Varying a minibinder against a bacterial XRE family regulator

The starting design is a helical minibinder of 76 residues that rests its second and third helices against a bacterial XRE family transcriptional regulator. All structures and binding changes here come from computer prediction, with nothing measured in the lab.

Target sequence: MHVEKGSSNAYADLDTPDADAMQRKAMLVMRIIDVISAKALGLAQASALMEIEASCLEAWLRGHFRDTDETVLHACLHLLEIQRH

Starting binder: MDERLRGLLAAVYRYADEVERTAGLPRSKIRAIYKFVRVLERKVNKGIRENFPLAVKINIANQSKNFAILLKSLLN

Backbone model:
Amino acid sequence: MHVEKGSSNAYADLDTPDADAMQRKAMLVMRIIDVISAKALGLAQASALMEIEASCLEAWLRGHFRDTDETVLHACLHLLEIQRH
Amino acid sequence: MDERLRGLLAAVYRYADEVERTAGLPRSKIRAIYKFVRVLERKVNKGIRENFPLAVKINIANQSKNFAILLKSLLN
């Protein structure tokens, strides 16, 4: 039986490369999604506020963020939160 | 919250089924996916049955959303 302190790291449970980093990025993306939803932002508006292409945001929403630096995700979240006041 | 947990679990099952049907993953990976789905199901069912604190239910919901995102990444 695999004893996992946080079965919240599904990436580790599936033997995903760099699972800890993937989990951290996933948490950041989930926070980004929560802010977008809370503000009722459209895809185009949200991507513009974060200073990224809309296609990039779409990819993150589909779980494709391995090649995005964690620092970029932090910056995007910060940009969204500044605009919320 | 309980209905939100049930809805998230249903979405996880739908994504897992689609992954099994379409992603071409080894059987060992499919087995690991469903093992994790069953872990989430037990947490959701226990959380509802025992009326866990809201913060704990929110944590279970976040785990479910995180897994759904992982499953979606396997579909494209």
């Amino acid at each position: 039986m695999h004893v996992e302190k946080g079965s919240s790291n599904a990436y580790a449970d599936l033997d995903t490369p760099d699972a800890d980093a993937m989990q951290r990025k996933a948490m950041l993306v989930m926070r980004i999604i929560d802010v977008i939803s809370a503000k009722a932002l459209g895809l185009a508006q949200a991507s513009a506020l974060m200073e990224i292409e809309a296609s990039c945001l779409e990819a993150w929403l589909r779980g494709h963020f391995r090649d995005t630096d964690e620092t970029v995700l932090h910056a995007c979240l910060h940009l969204l939160e500044i605009q919320r006041h | 919250m309980d209905e939100r947990l049930r809805g998230l679990l249903a979405a996880v099952y739908r994504y897992a089924d689609e992954v099994e049907r379409t992603a071409g993953l080894p059987r060992s990976k499919i087995r690991a996916i469903y093992k994790f789905v069953r872990v989430l199901e037990r947490k959701v069912n226990k959380g509802i049955r025992e009326n866990f604190p809201l913060a704990v239910k929110i944590n279970i919901a976040n785990q479910s959303k995180n897994f759904a995102i992982l499953l979606k990444s396997l579909l494209n």

From the binder's second helix, Lys29, Ile33 and Phe36 meet the target between Ser7 and Leu14. On the third helix, Phe67 and Leu70 cover the same stretch, Asn66 and Ile69 lie against target Met30, and Lys65 forms a salt bridge with target Asp34. Binder Lys72 and Ser73 hydrogen-bond to the target backbone at Leu61 and Arg62. Each trial alters the best design so far, called the reference, and is compared with it.

Trial 1. What happens when S73G and L74Y are made near the end of the third helix?

Result: Predicted binding is much stronger, and this becomes the reference. Gly73 only grazes target Arg62 and Gly63, where serine made firmer contact, while Tyr74 just reaches target Leu14. Nearby, binder Phe67 gains contact with target Leu14, Lys72 with Arg62, and the Leu75 backbone with His64. The helix may settle more closely, though neither replacement can be credited alone.

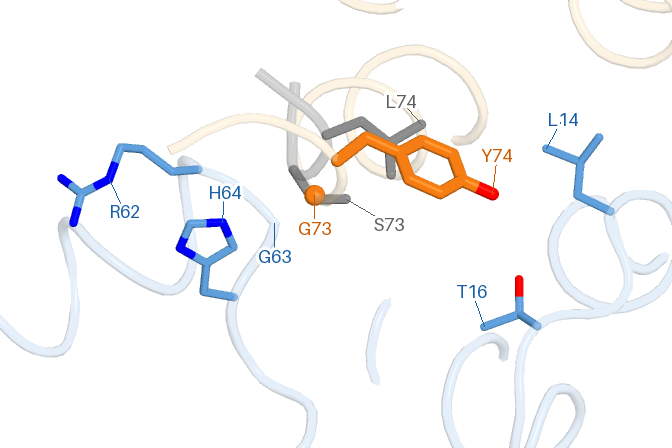
S73G and L74Y near target Leu14, Arg62 and Gly63, with old side chains gray, new ones orange and target residues blue. These views use one predicted model apiece and draw its polar contacts as dashes; some don't hold up in repeat predictions, and the text doesn't count them.

Trial 2. How does the binder respond to N66V and F67K in the middle of that helix?

Result: It is a far poorer predicted binder, so the reference stays. Asn66 had hydrogen-bonded to target Gln23, and Phe67 had covered target Ala10 and Leu14. The variant cannot be placed reliably, but a lysine charge on that nonpolar patch is a plausible cost.

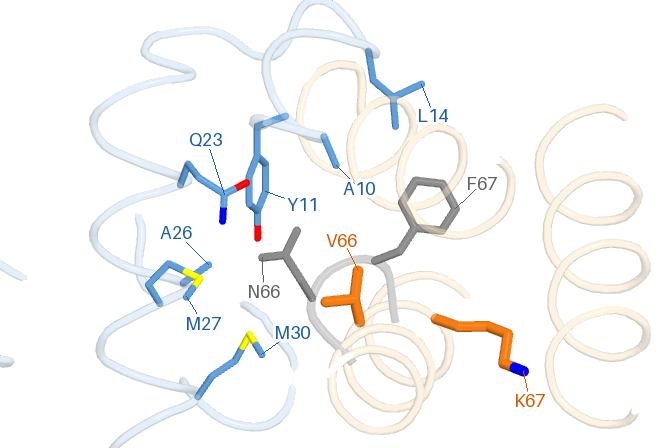
N66V and F67K laid onto the reference pose, near target Ala10, Leu14 and Gln23.

Trial 3. What about I33W in the second helix, together with N66M?

Result: The pair is predicted to weaken binding greatly and is dropped. In the reference, binder Ile33 touches target Leu14, and Asn66 meets target Gln23 and Met30. Tryptophan or methionine may be too large for its site, but no dependable pose is available to show this.

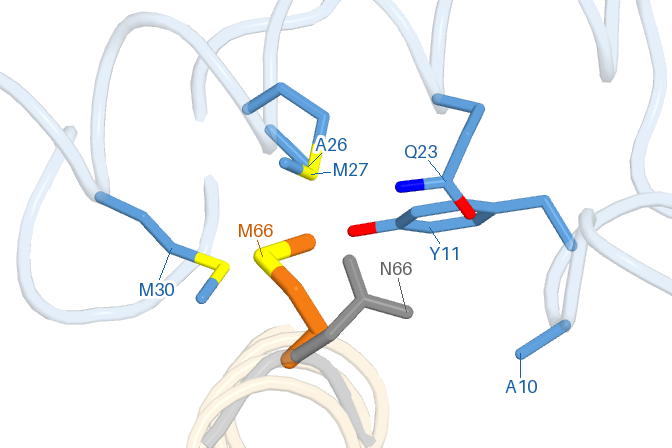
N66M overlaid on the reference pose beside target Gln23, Met27 and Met30.

Trial 4. What do two aromatic replacements, A32F and I69Y, do?

Result: Predicted binding is far weaker, and neither is kept. Ala32 had only brushed target Leu14, whereas Ile69 sat against target Met30 and Phe65. A tyrosine ring with its polar hydroxyl may fit that hydrophobic site badly, although the variant's placement is uncertain and Phe32 could share the blame.

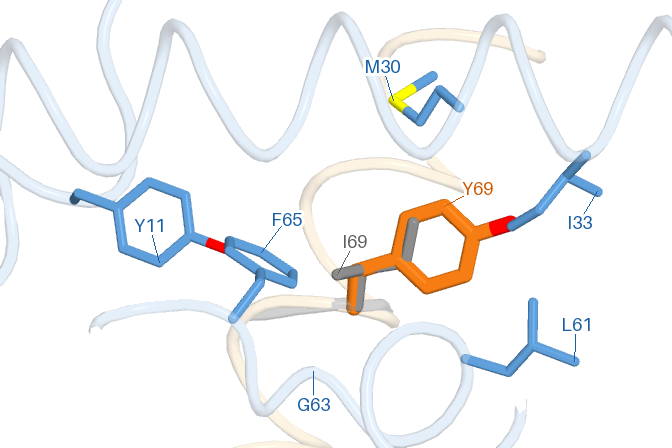
I69Y superimposed on the reference pose among target Met30, Ile33 and Phe65.

Trial 5. Does it matter which positive side chain sits at position 65, as in K65R?

Result: This is a much better predicted binder and the new reference. Arginine keeps lysine's salt bridge to target Asp34 and its contact with Met30, and adds a hydrogen bond to the Met30 backbone. Its branched tip can serve several partners at once, which may explain the gain in this setting.

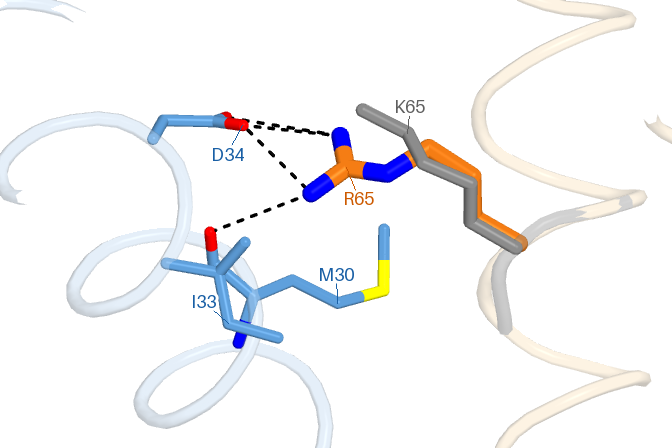
K65R beside target Met30, Ile33 and Asp34.

Trial 6. What follows from V39M with N66I?

Result: They are predicted to improve binding, and both carry forward. Ile66 gives up asparagine's hydrogen bond to target Gln23 and lies against Met27 and Met30, whose nonpolar side chains suit it. Met39 makes no lasting contact, so position 66 is the likelier contributor, though it is not isolated. Target Leu14 also gains packing from binder Lys29 and loses it from Phe67.

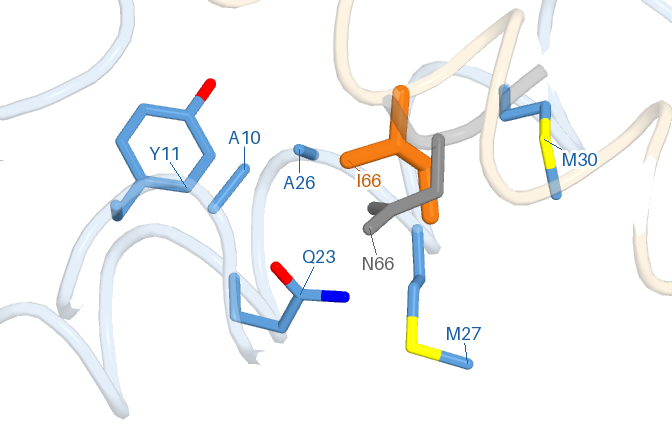
N66I near target Gln23, Ala26, Met27 and Met30.

Trial 7. How do F52L, R65K and A68I fare together?

Result: The variant is superior by the score and becomes the reference. Lys65 loses the backbone hydrogen bond but retains the salt bridge to target Asp34. Neither loop position 52 nor helix position 68 holds the target before or after, yet binder Ile69 now reaches target Val29 and Ile33. An indirect adjustment of the helix may be responsible.

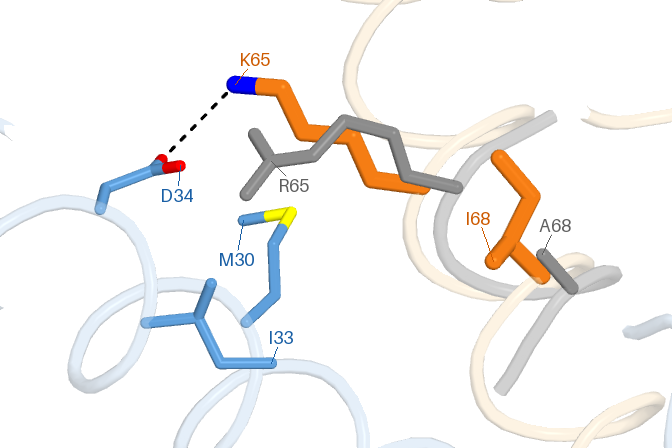
R65K and A68I with target Met30, Ile33 and Asp34.

Trial 8. What if F36Y adds a hydroxyl while L70A shortens a side chain?

Result: Predicted binding is about the same, and the reference stands. Tyr36 keeps the ring's contacts with target Ala10 and Asp13 and hydrogen-bonds to the Ser7 backbone. Ala70 still touches target Tyr11 but no longer reaches Ala10 or Leu14. Gains and losses may cancel, or both may be small.

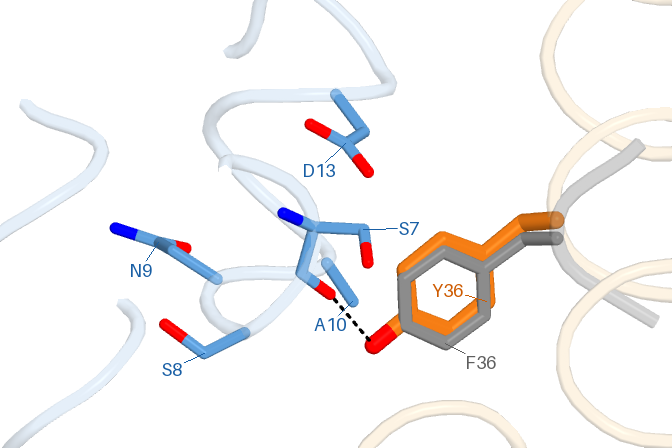
F36Y beside target Ser7, Ala10 and Asp13.

Trial 9. And if F36Y is paired with Y74F?

Result: The score hardly moves, so neither is adopted. Tyr36 again bonds to the backbone of target Ser7, and Phe74 rests on target Leu14, which tyrosine only skimmed. Even with Leu70 intact, these added contacts bring no evident benefit.

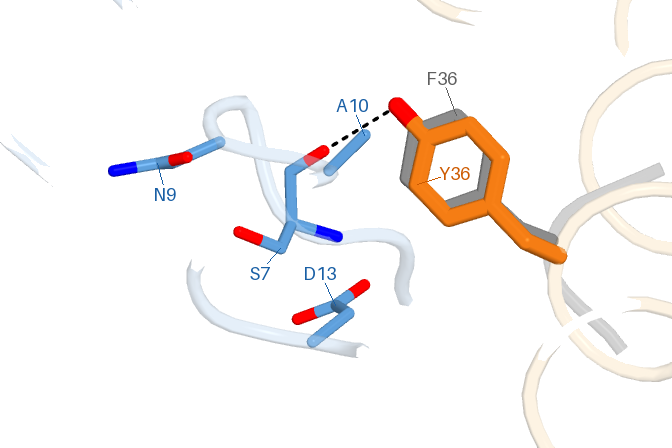
F36Y with target Ser7, Asn9, Ala10 and Asp13.

Trial 10. What comes of combining I33V with K65R?

Result: Predicted binding is essentially unchanged, as is the reference. The smaller Val33 still touches target Leu14. Arg65 keeps the salt bridge without the backbone bond seen in trial 5, and binder Ile69 loses target Val29 and Ile33. Arginine's earlier advantage may depend on its surroundings.

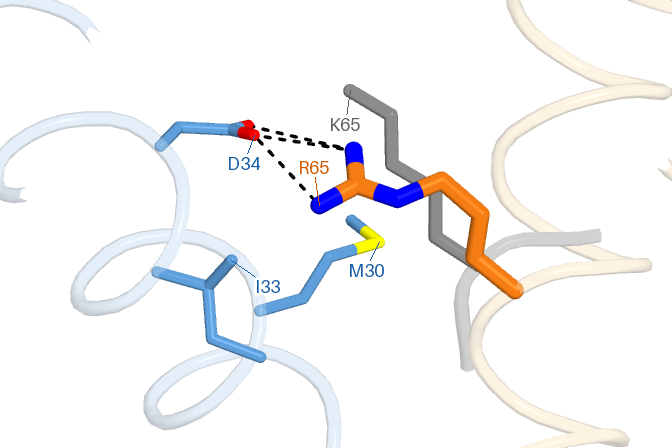
K65R next to target Met30, Ile33 and Asp34.

Trial 11. How do K65M, I69L and G73N affect the third helix's interface?

Result: They are predicted to impair binding and are set aside. Uncharged Met65 still touches target Met30 but cannot form the salt bridge to Asp34. Leu69 trades target Met30 and Ile33 for Ala26, while Asn73 keeps a backbone bond to target Arg62 and adds contact with Gly63. The lost charge pair and shifted packing are both plausible causes.

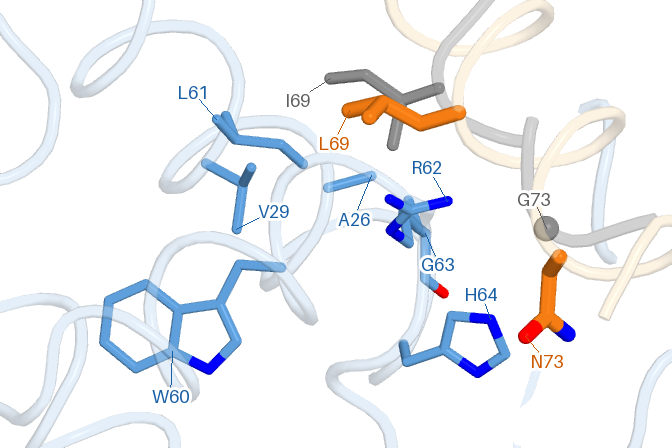
I69L and G73N near target Ala26, Val29, Arg62 and Gly63.

Trial 12. What is the effect of G47A in the second helix and N51D in the following loop?

Result: The variant is level with the reference by the score and is not kept. Neither position has a stable target contact before or after, which fits the lack of change.

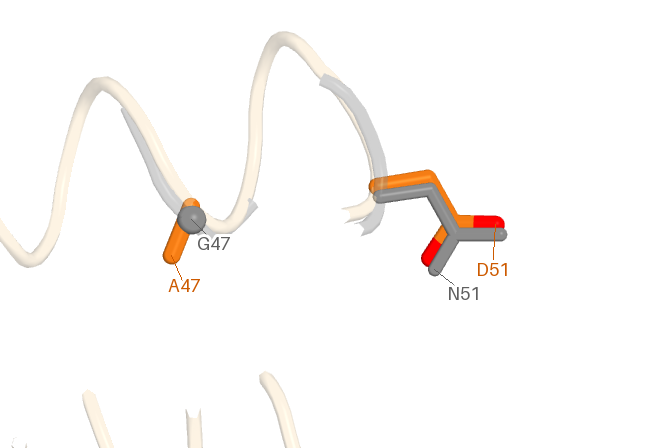
G47A and N51D, with no target residue close enough to draw.

Trial 13. Suppose K29Y, L70F and N76W introduce aromatic rings: what then?

Result: This is a poorer predicted binder, and the reference remains. Tyr29 preserves lysine's contacts with target Leu14, and Phe70 preserves leucine's with target Ala10, Tyr11 and Leu14. At the binder's tip, Trp76 lies against target Arg62 and makes a backbone hydrogen bond to His64, both scarcely reached before. The contacts do not explain the decline.

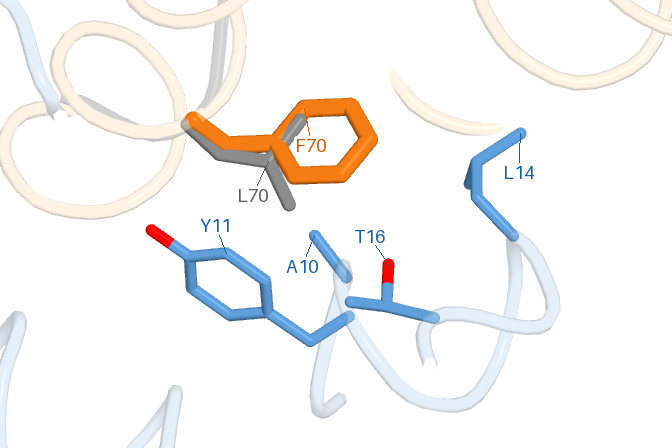
L70F among target Ala10, Tyr11, Leu14 and Thr16.

Trial 14. Where do Y34F, F36Y and L70A leave the design?

Result: Predicted binding stays much as it was, and nothing carries forward. Binder position 34 remains out of steady contact, Tyr36 touches target Ala10 and Asp13 as phenylalanine did, and Ala70 retains only target Tyr11. With no new hydrogen bond to compensate, this suggests that leucine's bulk at 70 is dispensable.

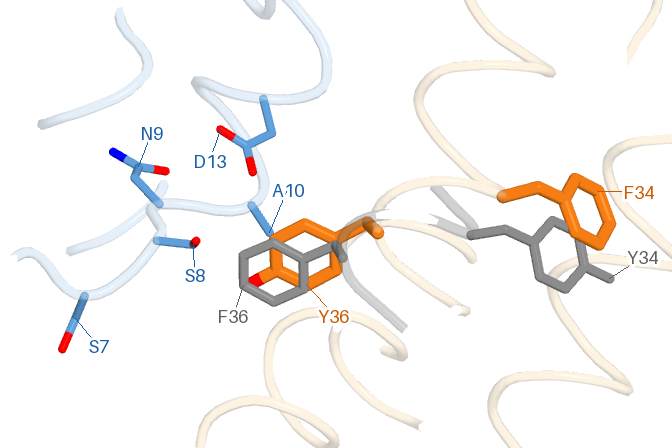
F36Y and Y34F with target Ser7, Ala10 and Asp13.

Trial 15. What if A32K accompanies F36Y and L70A?

Result: The variant is comparable by the score, so the reference holds. Unlike alanine, Lys32 reaches target Asp15 and forms a salt bridge. Tyr36 bonds to the backbone of target Ser8, and Ala70 again keeps only Tyr11. A charge pair at the rim may be worth little because water competes for both partners.

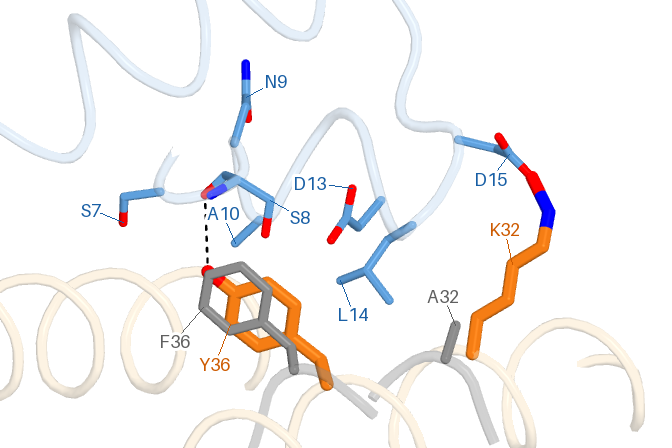
F36Y and A32K near target Ser8, Asp13 and Asp15.

Trial 16. How does exchanging hydrophobic shapes through I66F, F67L and I69V turn out?

Result: Predicted binding is much weaker, and the set is discarded. Ile66 had covered target Ala26, Met27 and Met30, Phe67 had touched Ala10, and Ile69 had nestled among Val29, Met30, Ile33 and Phe65. No trustworthy arrangement emerges for the variant. Since all the replacements are nonpolar, size and shape probably matter here.

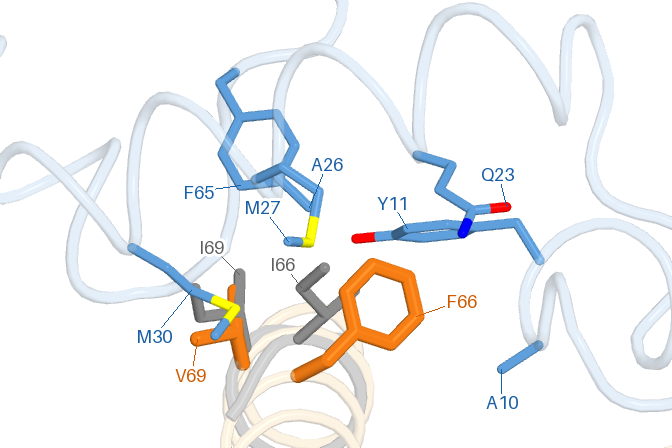
I66F and I69V laid onto the reference pose near target Met27, Met30 and Phe65.

Trial 17. What does I69H do by itself?

Result: It is far inferior by the score, and isoleucine stays. His69 keeps target Phe65 but loses Val29, Met30 and Ile33, and binder Ile66 also loses Met30. This single replacement shows that position 69 is sensitive, probably because a flat, polar ring matches the hydrophobic site poorly.

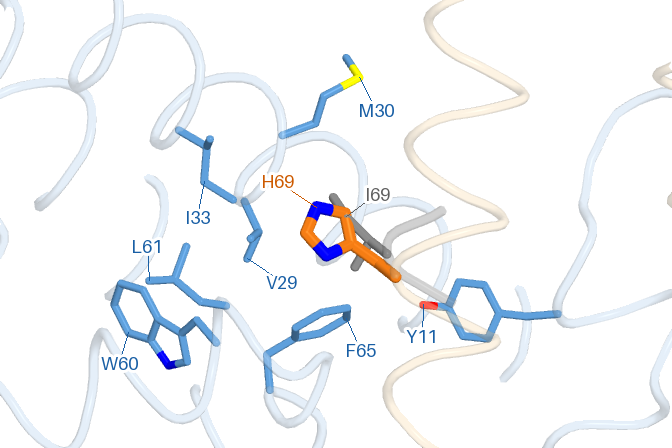
I69H among target Val29, Met30, Ile33 and Phe65.

Trial 18. What happens with F36Y, K65R and L70A combined?

Result: Predicted binding is little changed, and the reference is retained. Tyr36 and Arg65 make the same contacts as their predecessors, while Ala70 keeps only target Tyr11. Binder Gln63 and Phe67 gain target Ser7 and Leu14 respectively, and Ile69 loses Val29 and Ile33, with no clear net effect.

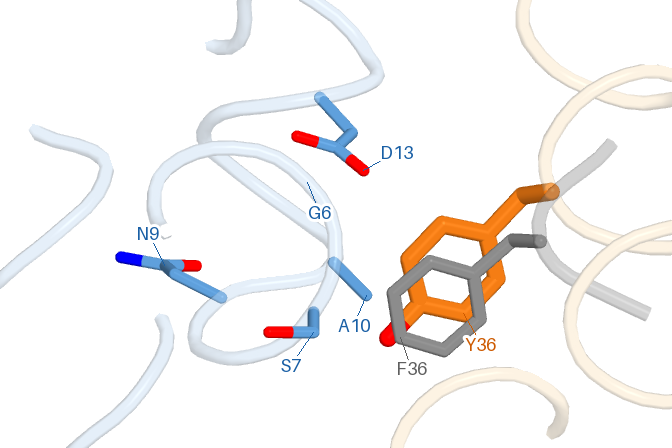
F36Y alongside target Gly6, Ser7, Ala10 and Asp13.

The best design overall is that of trial 7, a far better predicted binder than the start, with a confidently modelled interface. It carries V39M, F52L, N66I, A68I, S73G and L74Y, with position 65 back at lysine.

Final binder: MDERLRGLLAAVYRYADEVERTAGLPRSKIRAIYKFVRMLERKVNKGIRENLPLAVKINIANQSKIFIILLKGYLN

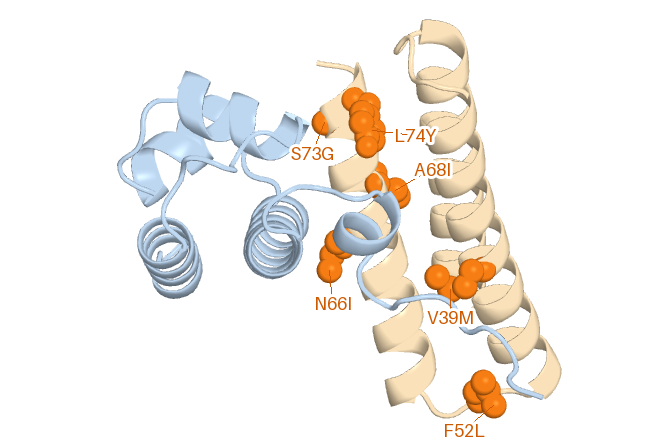
The final complex, with the target pale blue, the binder pale orange and side chains that differ from the start as orange spheres.

The predictions favor a binder whose third helix fits closely around target Met30. That means isoleucine at 69 against target Val29, Met30, Ile33 and Phe65, isoleucine at 66 against Ala26, Met27 and Met30, and lysine or arginine at 65 to pair with target Asp34. They also favor Gly73 and Tyr74 as a pair, with the glycine backbone bonded to target Arg62, and every well-ranked design keeps Phe67.

The contacts around target Ala10 to Leu14 otherwise appear more forgiving. In the combinations tried, the binder tolerates valine at 33, tyrosine at 36 and alanine at 70, while extra polar contacts at this edge bring no clear predicted gain. The clearest thing to avoid is histidine at 69. Grouped replacements also caution against other departures from Ile69, an uncharged residue at 65, a charge at 67, and bulkier side chains crowded into the interface.